Substitutions in a minibinder against a THAP4-like beta-barrel protein

A lone tryptophan stands out among the strands and loops of this binding site. The target is a THAP4-like heme-binding beta-barrel domain-containing protein from Chrysomelidae, and the binder is a helical protein of 82 residues. All structures and binding effects here are predicted by computation, not measured.

Target sequence: MASKTTKIADVVKPLSWLLGTWKSINACSVFPTMKEPVKYHELLTFSSIGDPFLIYNSLTWDEKNTKYMHVEGGHLRIMEDGCSVTLLTSQNFGICSVEDGKLENNSIQVDATIISHSKFCPKKVCGIRRCFCLNKEGKLEYKMCLQTEEVPLTEHLVVCYEKLNAKNKKKKC

Starting binder: GPVAELMSFGATKEDAEEFFKELGELVQEFADKEEFTDEDMEELLREQFLLARKYAKGNPFLQVQMYGEAMQAFLPIYDSLN

Predicted starting complex, target first:
Amino acid sequence: MASKTTKIADVVKPLSWLLGTWKSINACSVFPTMKEPVKYHELLTFSSIGDPFLIYNSLTWDEKNTKYMHVEGGHLRIMEDGCSVTLLTSQNFGICSVEDGKLENNSIQVDATIISHSKFCPKKVCGIRRCFCLNKEGKLEYKMCLQTEEVPLTEHLVVCYEKLNAKNKKKKC
Amino acid sequence: GPVAELMSFGATKEDAEEFFKELGELVQEFADKEEFTDEDMEELLREQFLLARKYAKGNPFLQVQMYGEAMQAFLPIYDSLN
């Protein structure tokens, strides 16, 4: 009745805690090659159209400029064991990845096992690790570690998100 | 502009223009809602994905870019939540 347009496949139900739209509260980019940390904004979505995966999408932009900075999209799959996960991604800067890992409770860690670069990609990425965790306050915590040719796998993105609640659509009316 | 950017990812001009036309209609449909339920949120996410997939025609980089355009177009609605 209430979800007549929404059904999720049984196999992805262990990932249901990710479903929805997540708006960054605090998003910070750091890395040894950067002169200083950079704060940014992110909108992150996990959604389903009934297939045996979740649809993953991310839009980021900087605080000073609403022009788009980075877009990523892909699919999060889980095996019938309820714990082996794969995140398949494409980034608008020309990187695709296969990232494998595990779900434990409401926490996912994946590490890239395949990273491919288009001919137009400006920088070689050698490693990616992502951790997503739902905390006790119901906020989503995310850490991404990046490896380049000159930097070993090192923390790069640290984000906390709040879930957008449909009941609070209006802020002022 | 944004049509030219989609063309740089492989869209025809016609498909890019039609994508933005349909995107604008979709944004208006949700902007006109007085109440916004969890089911509306789920529908909005599905519609954005399906629209991007429809016009990307199997090109994964174009699909990611088109979804990003849709997310940007919906930012005012997302900003009105919480």
């Amino acid at each position: 009745m209430a979800s007549k347009t929404t059904k999720i496949a049984d196999v992805v139900k262990p990932l249901s805690w990710l479903l929805g739209t997540w708006k960054s509260i605090n998003a910070c980019s750091v890395f040894p090659t950067m002169k200083e940390p950079v704060k940014y904004h992110e909108l992150l979505t996990f959604s389903s159209i009934g297939d045996p995966f979740l649809i993953y999408n991310s839009l980021t932009w900087d605080e000073k400029n609403t022009k788009y900075m980075h877009v990523e999209g892909g699919h999060l799959r889980i095996m019938e064991d309820g714990c082996s996960v794969t995140l398949l991604t494409s980034q608008n800067f020309g990187i695709c990845s296969v990232e494998d890992g595990k779900l434990e409770n409401n926490s996912i860690q994946v590490d890239a096992t395949i990273i491919s670069h288009s001919k137009f990609c400006p920088k070689k990425v050698c490693g990616i690790r992502r951790c997503f965790c739902l905390n006790k306050e119901g906020k989503l915590e995310y850490k991404m570690c990046l490896q380049t040719e000159e930097v070993p796998l090192t923390e790069h993105l640290v984000v906390c998100y709040e879930k957008l609640n449909a009941k609070n659509k209006k802020k002022k009316c | 502009g944004p049509v030219a950017e989609l063309m740089s990812f492989g869209a025809t001009k016609e498909d890019a223009e039609e994508f933005f036309k349909e995107l604008g209609e979709l944004v208006q449909e949700f902007a006109d809602k007085e109440e916004f339920t969890d089911e509306d949120m789920e529908e909005l996410l599905r519609e954005q994905f399906l629209l991007a997939r429809k016009y990307a025609k199997g090109n994964p980089f174009l699909q990611v870019q088109m979804y990003g355009e849709a997310m940007q177009a919906f930012l005012p609605i997302y900003d009105s939540l919480n």

In the starting binder, which is the first lead, helix 4 lies across the target's strands and rests Leu75 on that tryptophan, Trp61. Helix 3 meets target Thr45, Ile49 and Ile55.

Phe49 to Tyr, in binder helix 3, is predicted to improve binding greatly. The ring still lies against target Ile49 and Ile55, and the added hydroxyl hydrogen-bonds to target His75. A polar bond gained without sacrificing packing probably explains the effect. This mutant becomes the current lead.

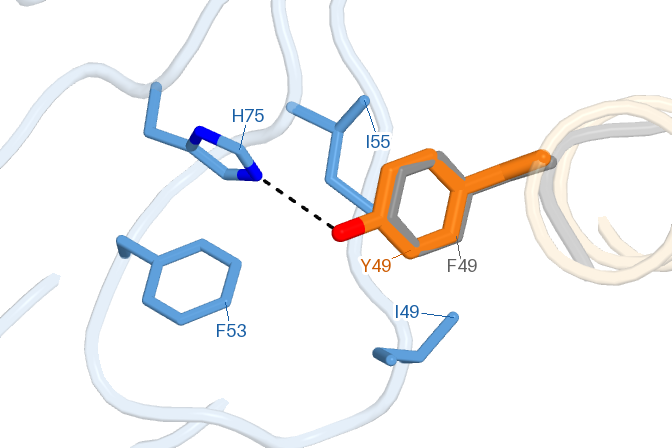
Binder Phe49 (gray) to Tyr (orange), with target Ile49, Phe53, Ile55 and His75 in blue. These views use one predicted model apiece and draw its polar contacts as dashes; the text goes by what most predictions agree on, which may be fewer bonds.

Lys33 to Glu, Met71 to Phe and Asn82 to Thr together give a poorer predicted binder. Glu33 removes a like-charge pairing with target Lys4. In helix 4, however, Phe71 trades target Asn57 and Ser58 for Thr45, while Thr82 loses hydrogen bonds to the target backbone at Lys163 and Asn165. A rigid ring may fit less well than methionine, but its effect is not isolated.

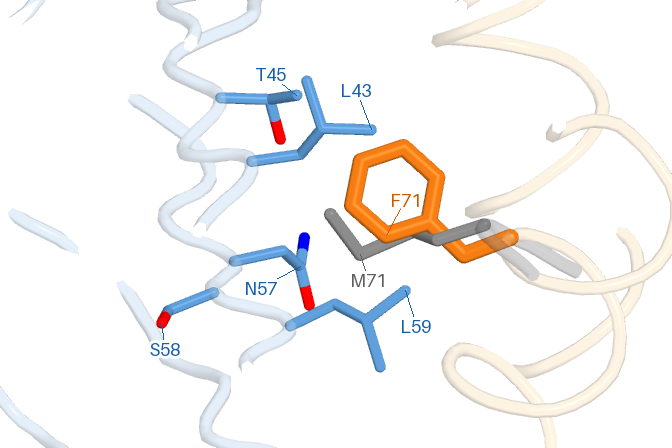
Met71 to Phe, with target Leu43, Thr45, Asn57, Ser58 and Leu59.

With Glu34 to Asp and Tyr78 to Arg, predicted affinity is lower. Loop position 34 has no lasting contact either way. Tyr78, in helix 4, covers target Thr21, Leu43 and Leu164, whereas arginine keeps only Leu43. This largely nonpolar patch probably suits a ring better than a charge.

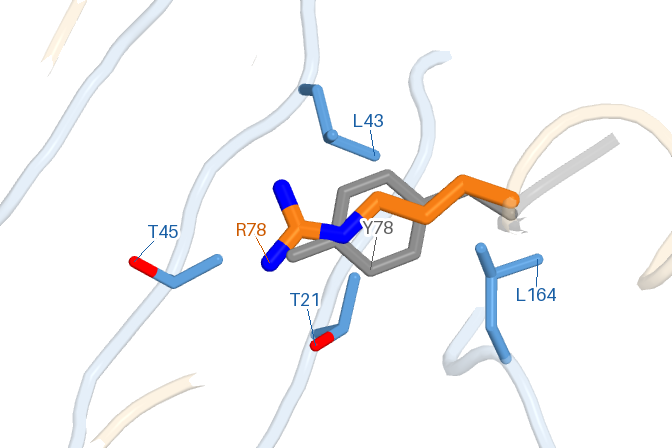
Tyr78 to Arg, with target Thr21, Leu43 and Leu164.

Lys33 to Tyr, Phe61 to Tyr and Asn82 to Thr leave predicted binding about the same. The ring at 61 moves from target Ser90 and Gly94 to Cys96, and neither Tyr33 nor Thr82 holds a contact. The terminal hydrogen bonds of Asn82 appear dispensable here. The lead is unchanged.

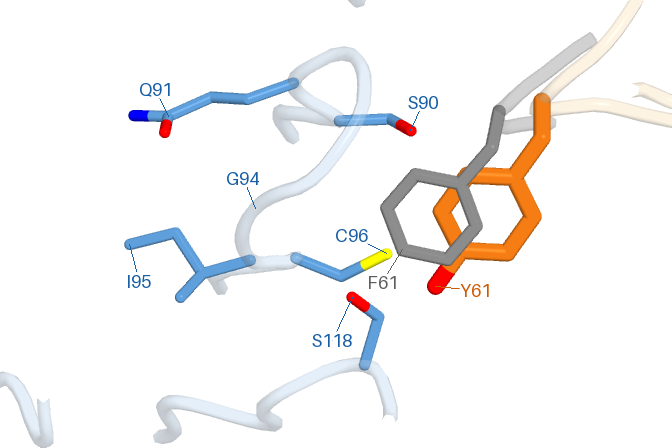
Phe61 to Tyr, with target Ser90, Gly94 and Cys96.

Leu45 to Val, in helix 3, is predicted to be harmless and is not kept. The shorter side chain retains target Thr45 but loses Ser47. Binder Met41 settles against target Thr21 and Leu164, perhaps compensating.

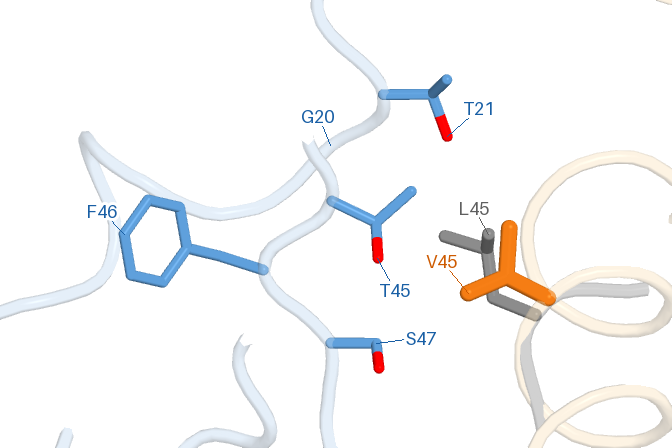
Leu45 to Val, with target Thr21, Thr45 and Ser47.

Met41 to Leu with Val64 to Thr is predicted to improve binding, and both enter the lead. Threonine is shaped like valine and stays against target Val71 and Glu72, while adding a hydrogen bond to Ser90. The backbone of binder Pro60 also bonds to that serine. Leu41 leaves target Ala166 and only grazes Thr21 and Leu164, so Thr64 is the likelier contributor, though the pair is not separated.

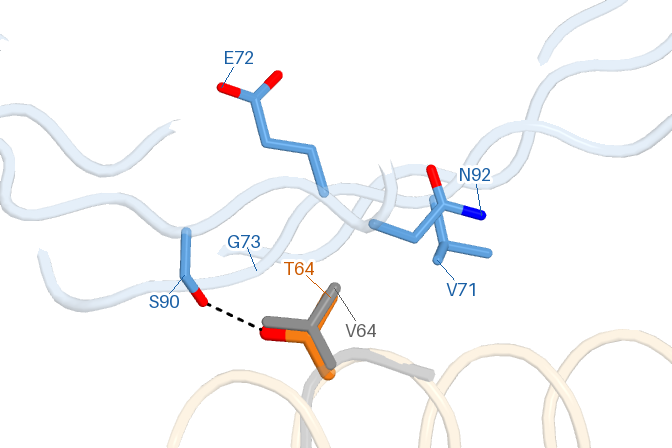
Val64 to Thr, with target Val71, Glu72, Gly73 and Ser90.

Leu45 to Val, Phe61 to Leu and Tyr67 to Gln make a better predicted binder, and all are carried forward. Val45 keeps target Thr45, and Gln67 keeps target Asn57. Leu61 merely brushes the target surface around Ser90 and Cys96 that phenylalanine covers. The newly gained Ser90 hydrogen bonds disappear, as does the salt bridge from binder Asp79 to target Lys23. These contacts do not explain the gain.

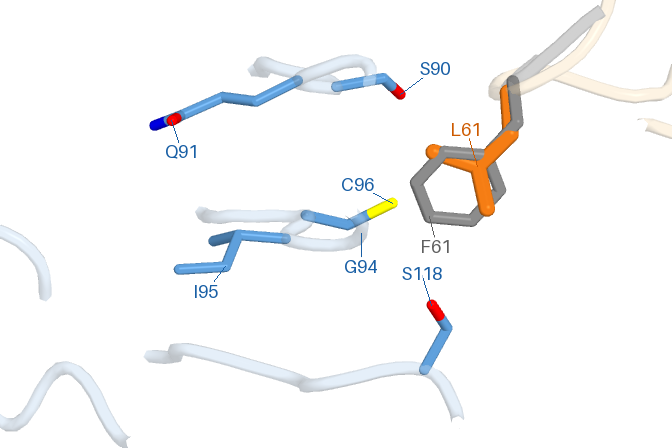
Phe61 to Leu, with target Ser90, Gln91, Gly94, Ile95 and Cys96.

Val45 to Thr, Tyr49 to Thr and Leu61 to Val are predicted to impair binding. Binder Thr49 still touches the target isoleucines but no longer bonds to His75, plausibly because its hydroxyl cannot reach. Position 45 also loses its hold on target Thr45, and position 61 remains marginal, so the cause may be shared.

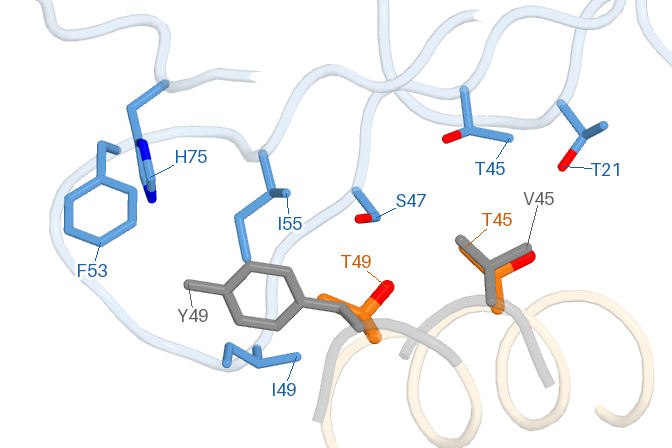
Tyr49 to Thr and Val45 to Thr, with target Thr45, Ile49, Ile55 and His75.

After Glu42 to Asp and Leu81 to Phe, predicted affinity is essentially unchanged, and neither is kept. Asp42 gives up a faint contact with target Thr6. Phe81 sits more firmly than leucine on target Leu164 and Asn165 and reaches Lys169, with no net benefit.

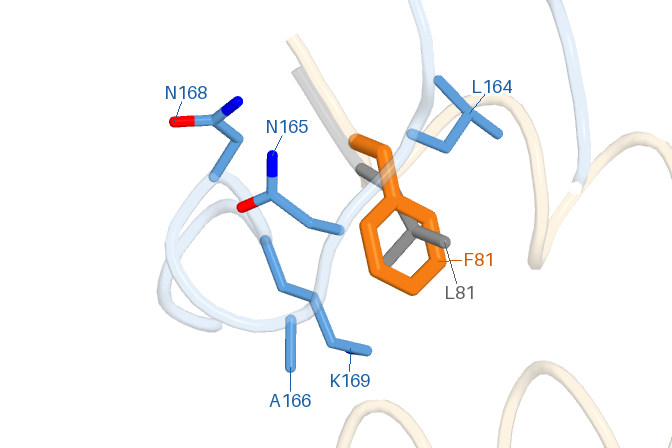
Leu81 to Phe, with target Leu164, Asn165 and Lys169.

Val27 to Ile, in helix 2, is predicted to be neutral. Neither side chain engages the target, and the lead keeps valine.

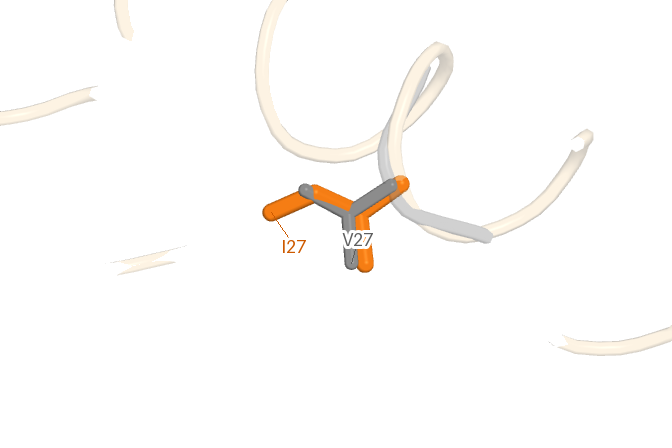
Val27 to Ile, with no target residue near enough to draw.

Phe36 to Val, Tyr49 to Arg and Leu50 to Arg yield a far poorer predicted binder. Arg49 keeps target Ile55 but loses Ile49 and the His75 hydrogen bond. Val36 scarcely reaches target Ala166, and Arg50 loses leucine's faint contacts. Charge beside the isoleucines and the loss of aromatic packing may both contribute.

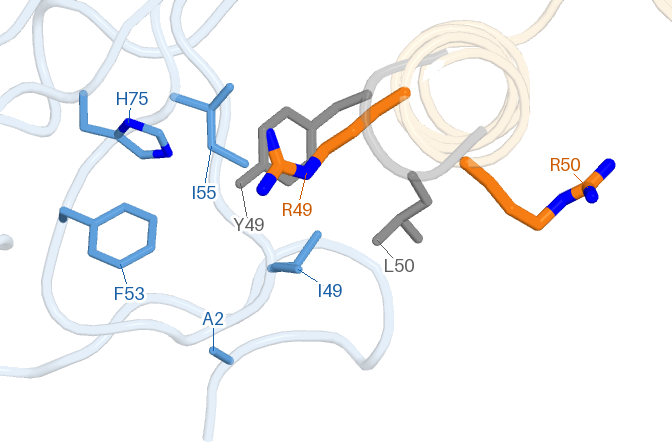
Tyr49 to Arg and Leu50 to Arg, with target Ala2, Ile49, Ile55 and His75.

Arg46 to His, Leu61 to Met and Gln67 to Met make little difference to predicted binding, so the lead stands. His46 stays on target Ile49 and exchanges a hydrogen bond to Thr6 for one to the Ser48 backbone. Met61 rests on target Gly94 and Cys96, and Met67 keeps target Asn57. These positions seem to accept varied chemistry.

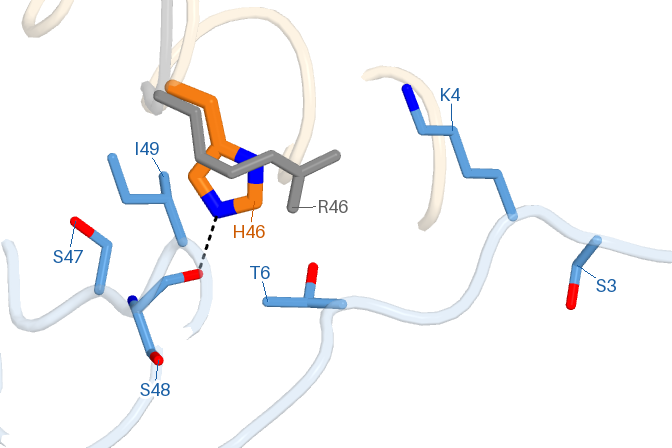
Arg46 to His, with target Thr6, Ser48 and Ile49.

Met71 to Arg is predicted to be harmful. Arginine keeps target Leu43 and Leu59 and adds hydrogen bonds to Thr45 and Asn57, but loses Ser58. Nearby, binder Gln67 leaves target Asn57 and binder Leu75 leaves target Trp61. The cost of placing a charge among leucines and disturbing its neighbors probably outweighs the new bonds.

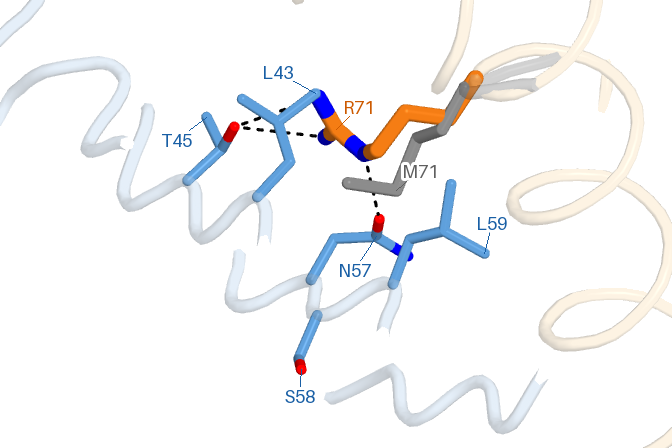
Met71 to Arg, with target Leu43, Thr45, Asn57 and Leu59.

Ser80 to Ala, at the end of helix 4, leaves predicted affinity level and is not adopted. Alanine touches target Lys169 where serine has no stable partner, but this contact on the target's tail seems to add little.

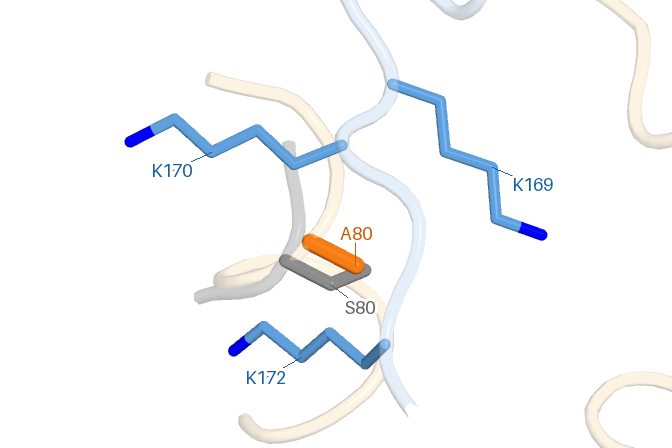
Ser80 to Ala, with target Lys169, Lys170 and Lys172.

Phe36 to His, in a binder loop, lowers predicted affinity. Phenylalanine rests on target Ala166, which histidine only skims. The smaller, more polar ring is probably a weaker partner for alanine's methyl group.

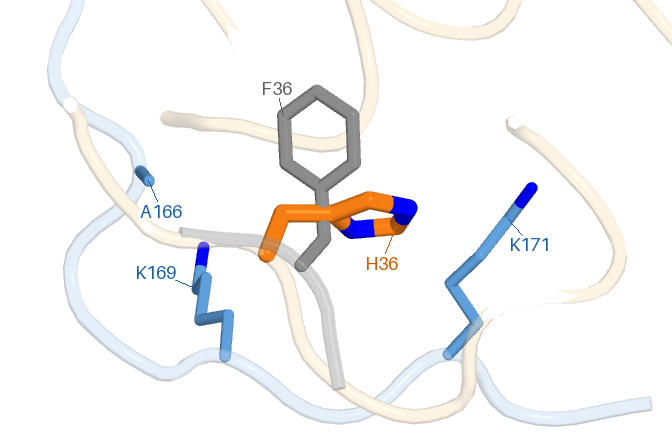
Phe36 to His, with target Ala166, Lys169 and Lys171.

Thr64 to Ser gives a predicted binder on a par with the current lead, which keeps threonine. Serine loses target Val71 and Glu72, but retains the hydrogen bond to the Ser90 backbone and adds one to the Gly73 backbone. The methyl group appears expendable when the hydroxyl remains.

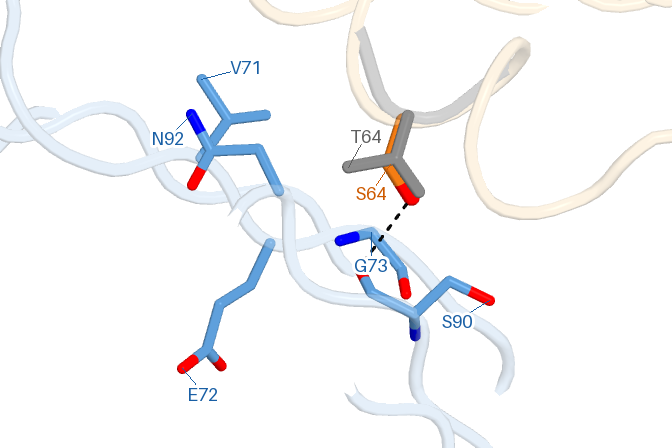
Thr64 to Ser, with target Val71, Glu72, Gly73 and Ser90.

Asp38 to Ala, Val45 to Met and Tyr49 to Phe are predicted to impair binding severely. Ala38 loses a hydrogen bond to the target Ala166 backbone, Phe49 loses the one to target His75, and the binder shifts position. Met45 spreads over target Gly20, Thr45 and Ser47 without offsetting this. The drop agrees with the earlier comparison at position 49, although the other substitutions may add to it.

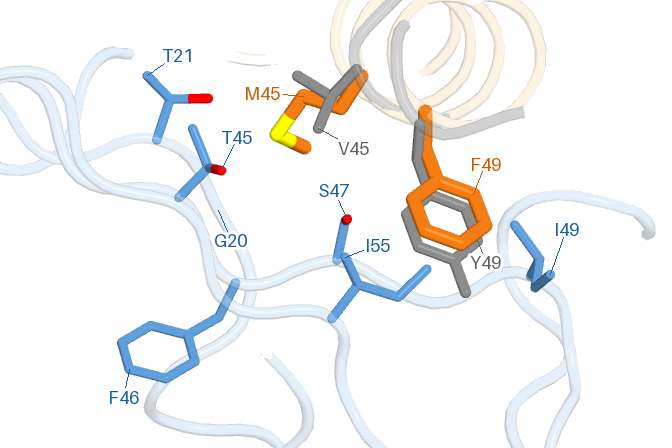
Tyr49 to Phe and Val45 to Met, with target Gly20, Thr45, Ser47, Ile49 and Ile55.

The best design overall carries Leu41, Val45, Tyr49, Leu61, Thr64 and Gln67. It is a far better predicted binder than the start, and its interface is modelled with confidence.

Final binder: GPVAELMSFGATKEDAEEFFKELGELVQEFADKEEFTDEDLEELVREQYLLARKYAKGNPLLQTQMQGEAMQAFLPIYDSLN

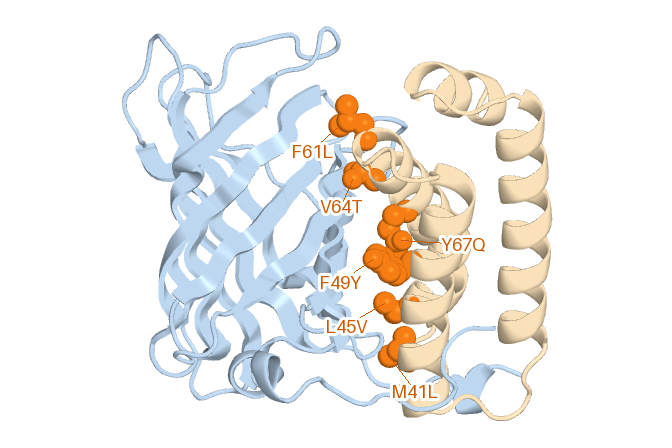
The final complex, with the target pale blue, the binder pale orange and side chains that differ from the start as orange spheres.

Above all, the predictions favor tyrosine at binder position 49, with its ring on target Ile49 and Ile55 and its hydroxyl reaching His75. They also favor a flexible, nonpolar methionine at 71 against target Leu43 and Leu59, and phenylalanine at 36 against target Ala166. Less directly, they support tyrosine at 78 over target Thr21, Leu43 and Leu164, and a small hydroxyl side chain at 64 beside target Ser90.

Binder positions 46, 61 and 67 tolerate some variety, and extra contacts from the binder's C-terminal end bring little predicted gain. The predictions argue against removing or shortening the reach of the hydroxyl at 49, shrinking the ring at 36, or placing arginine on the nonpolar patches facing 49, 71 and 78, even where it adds hydrogen bonds.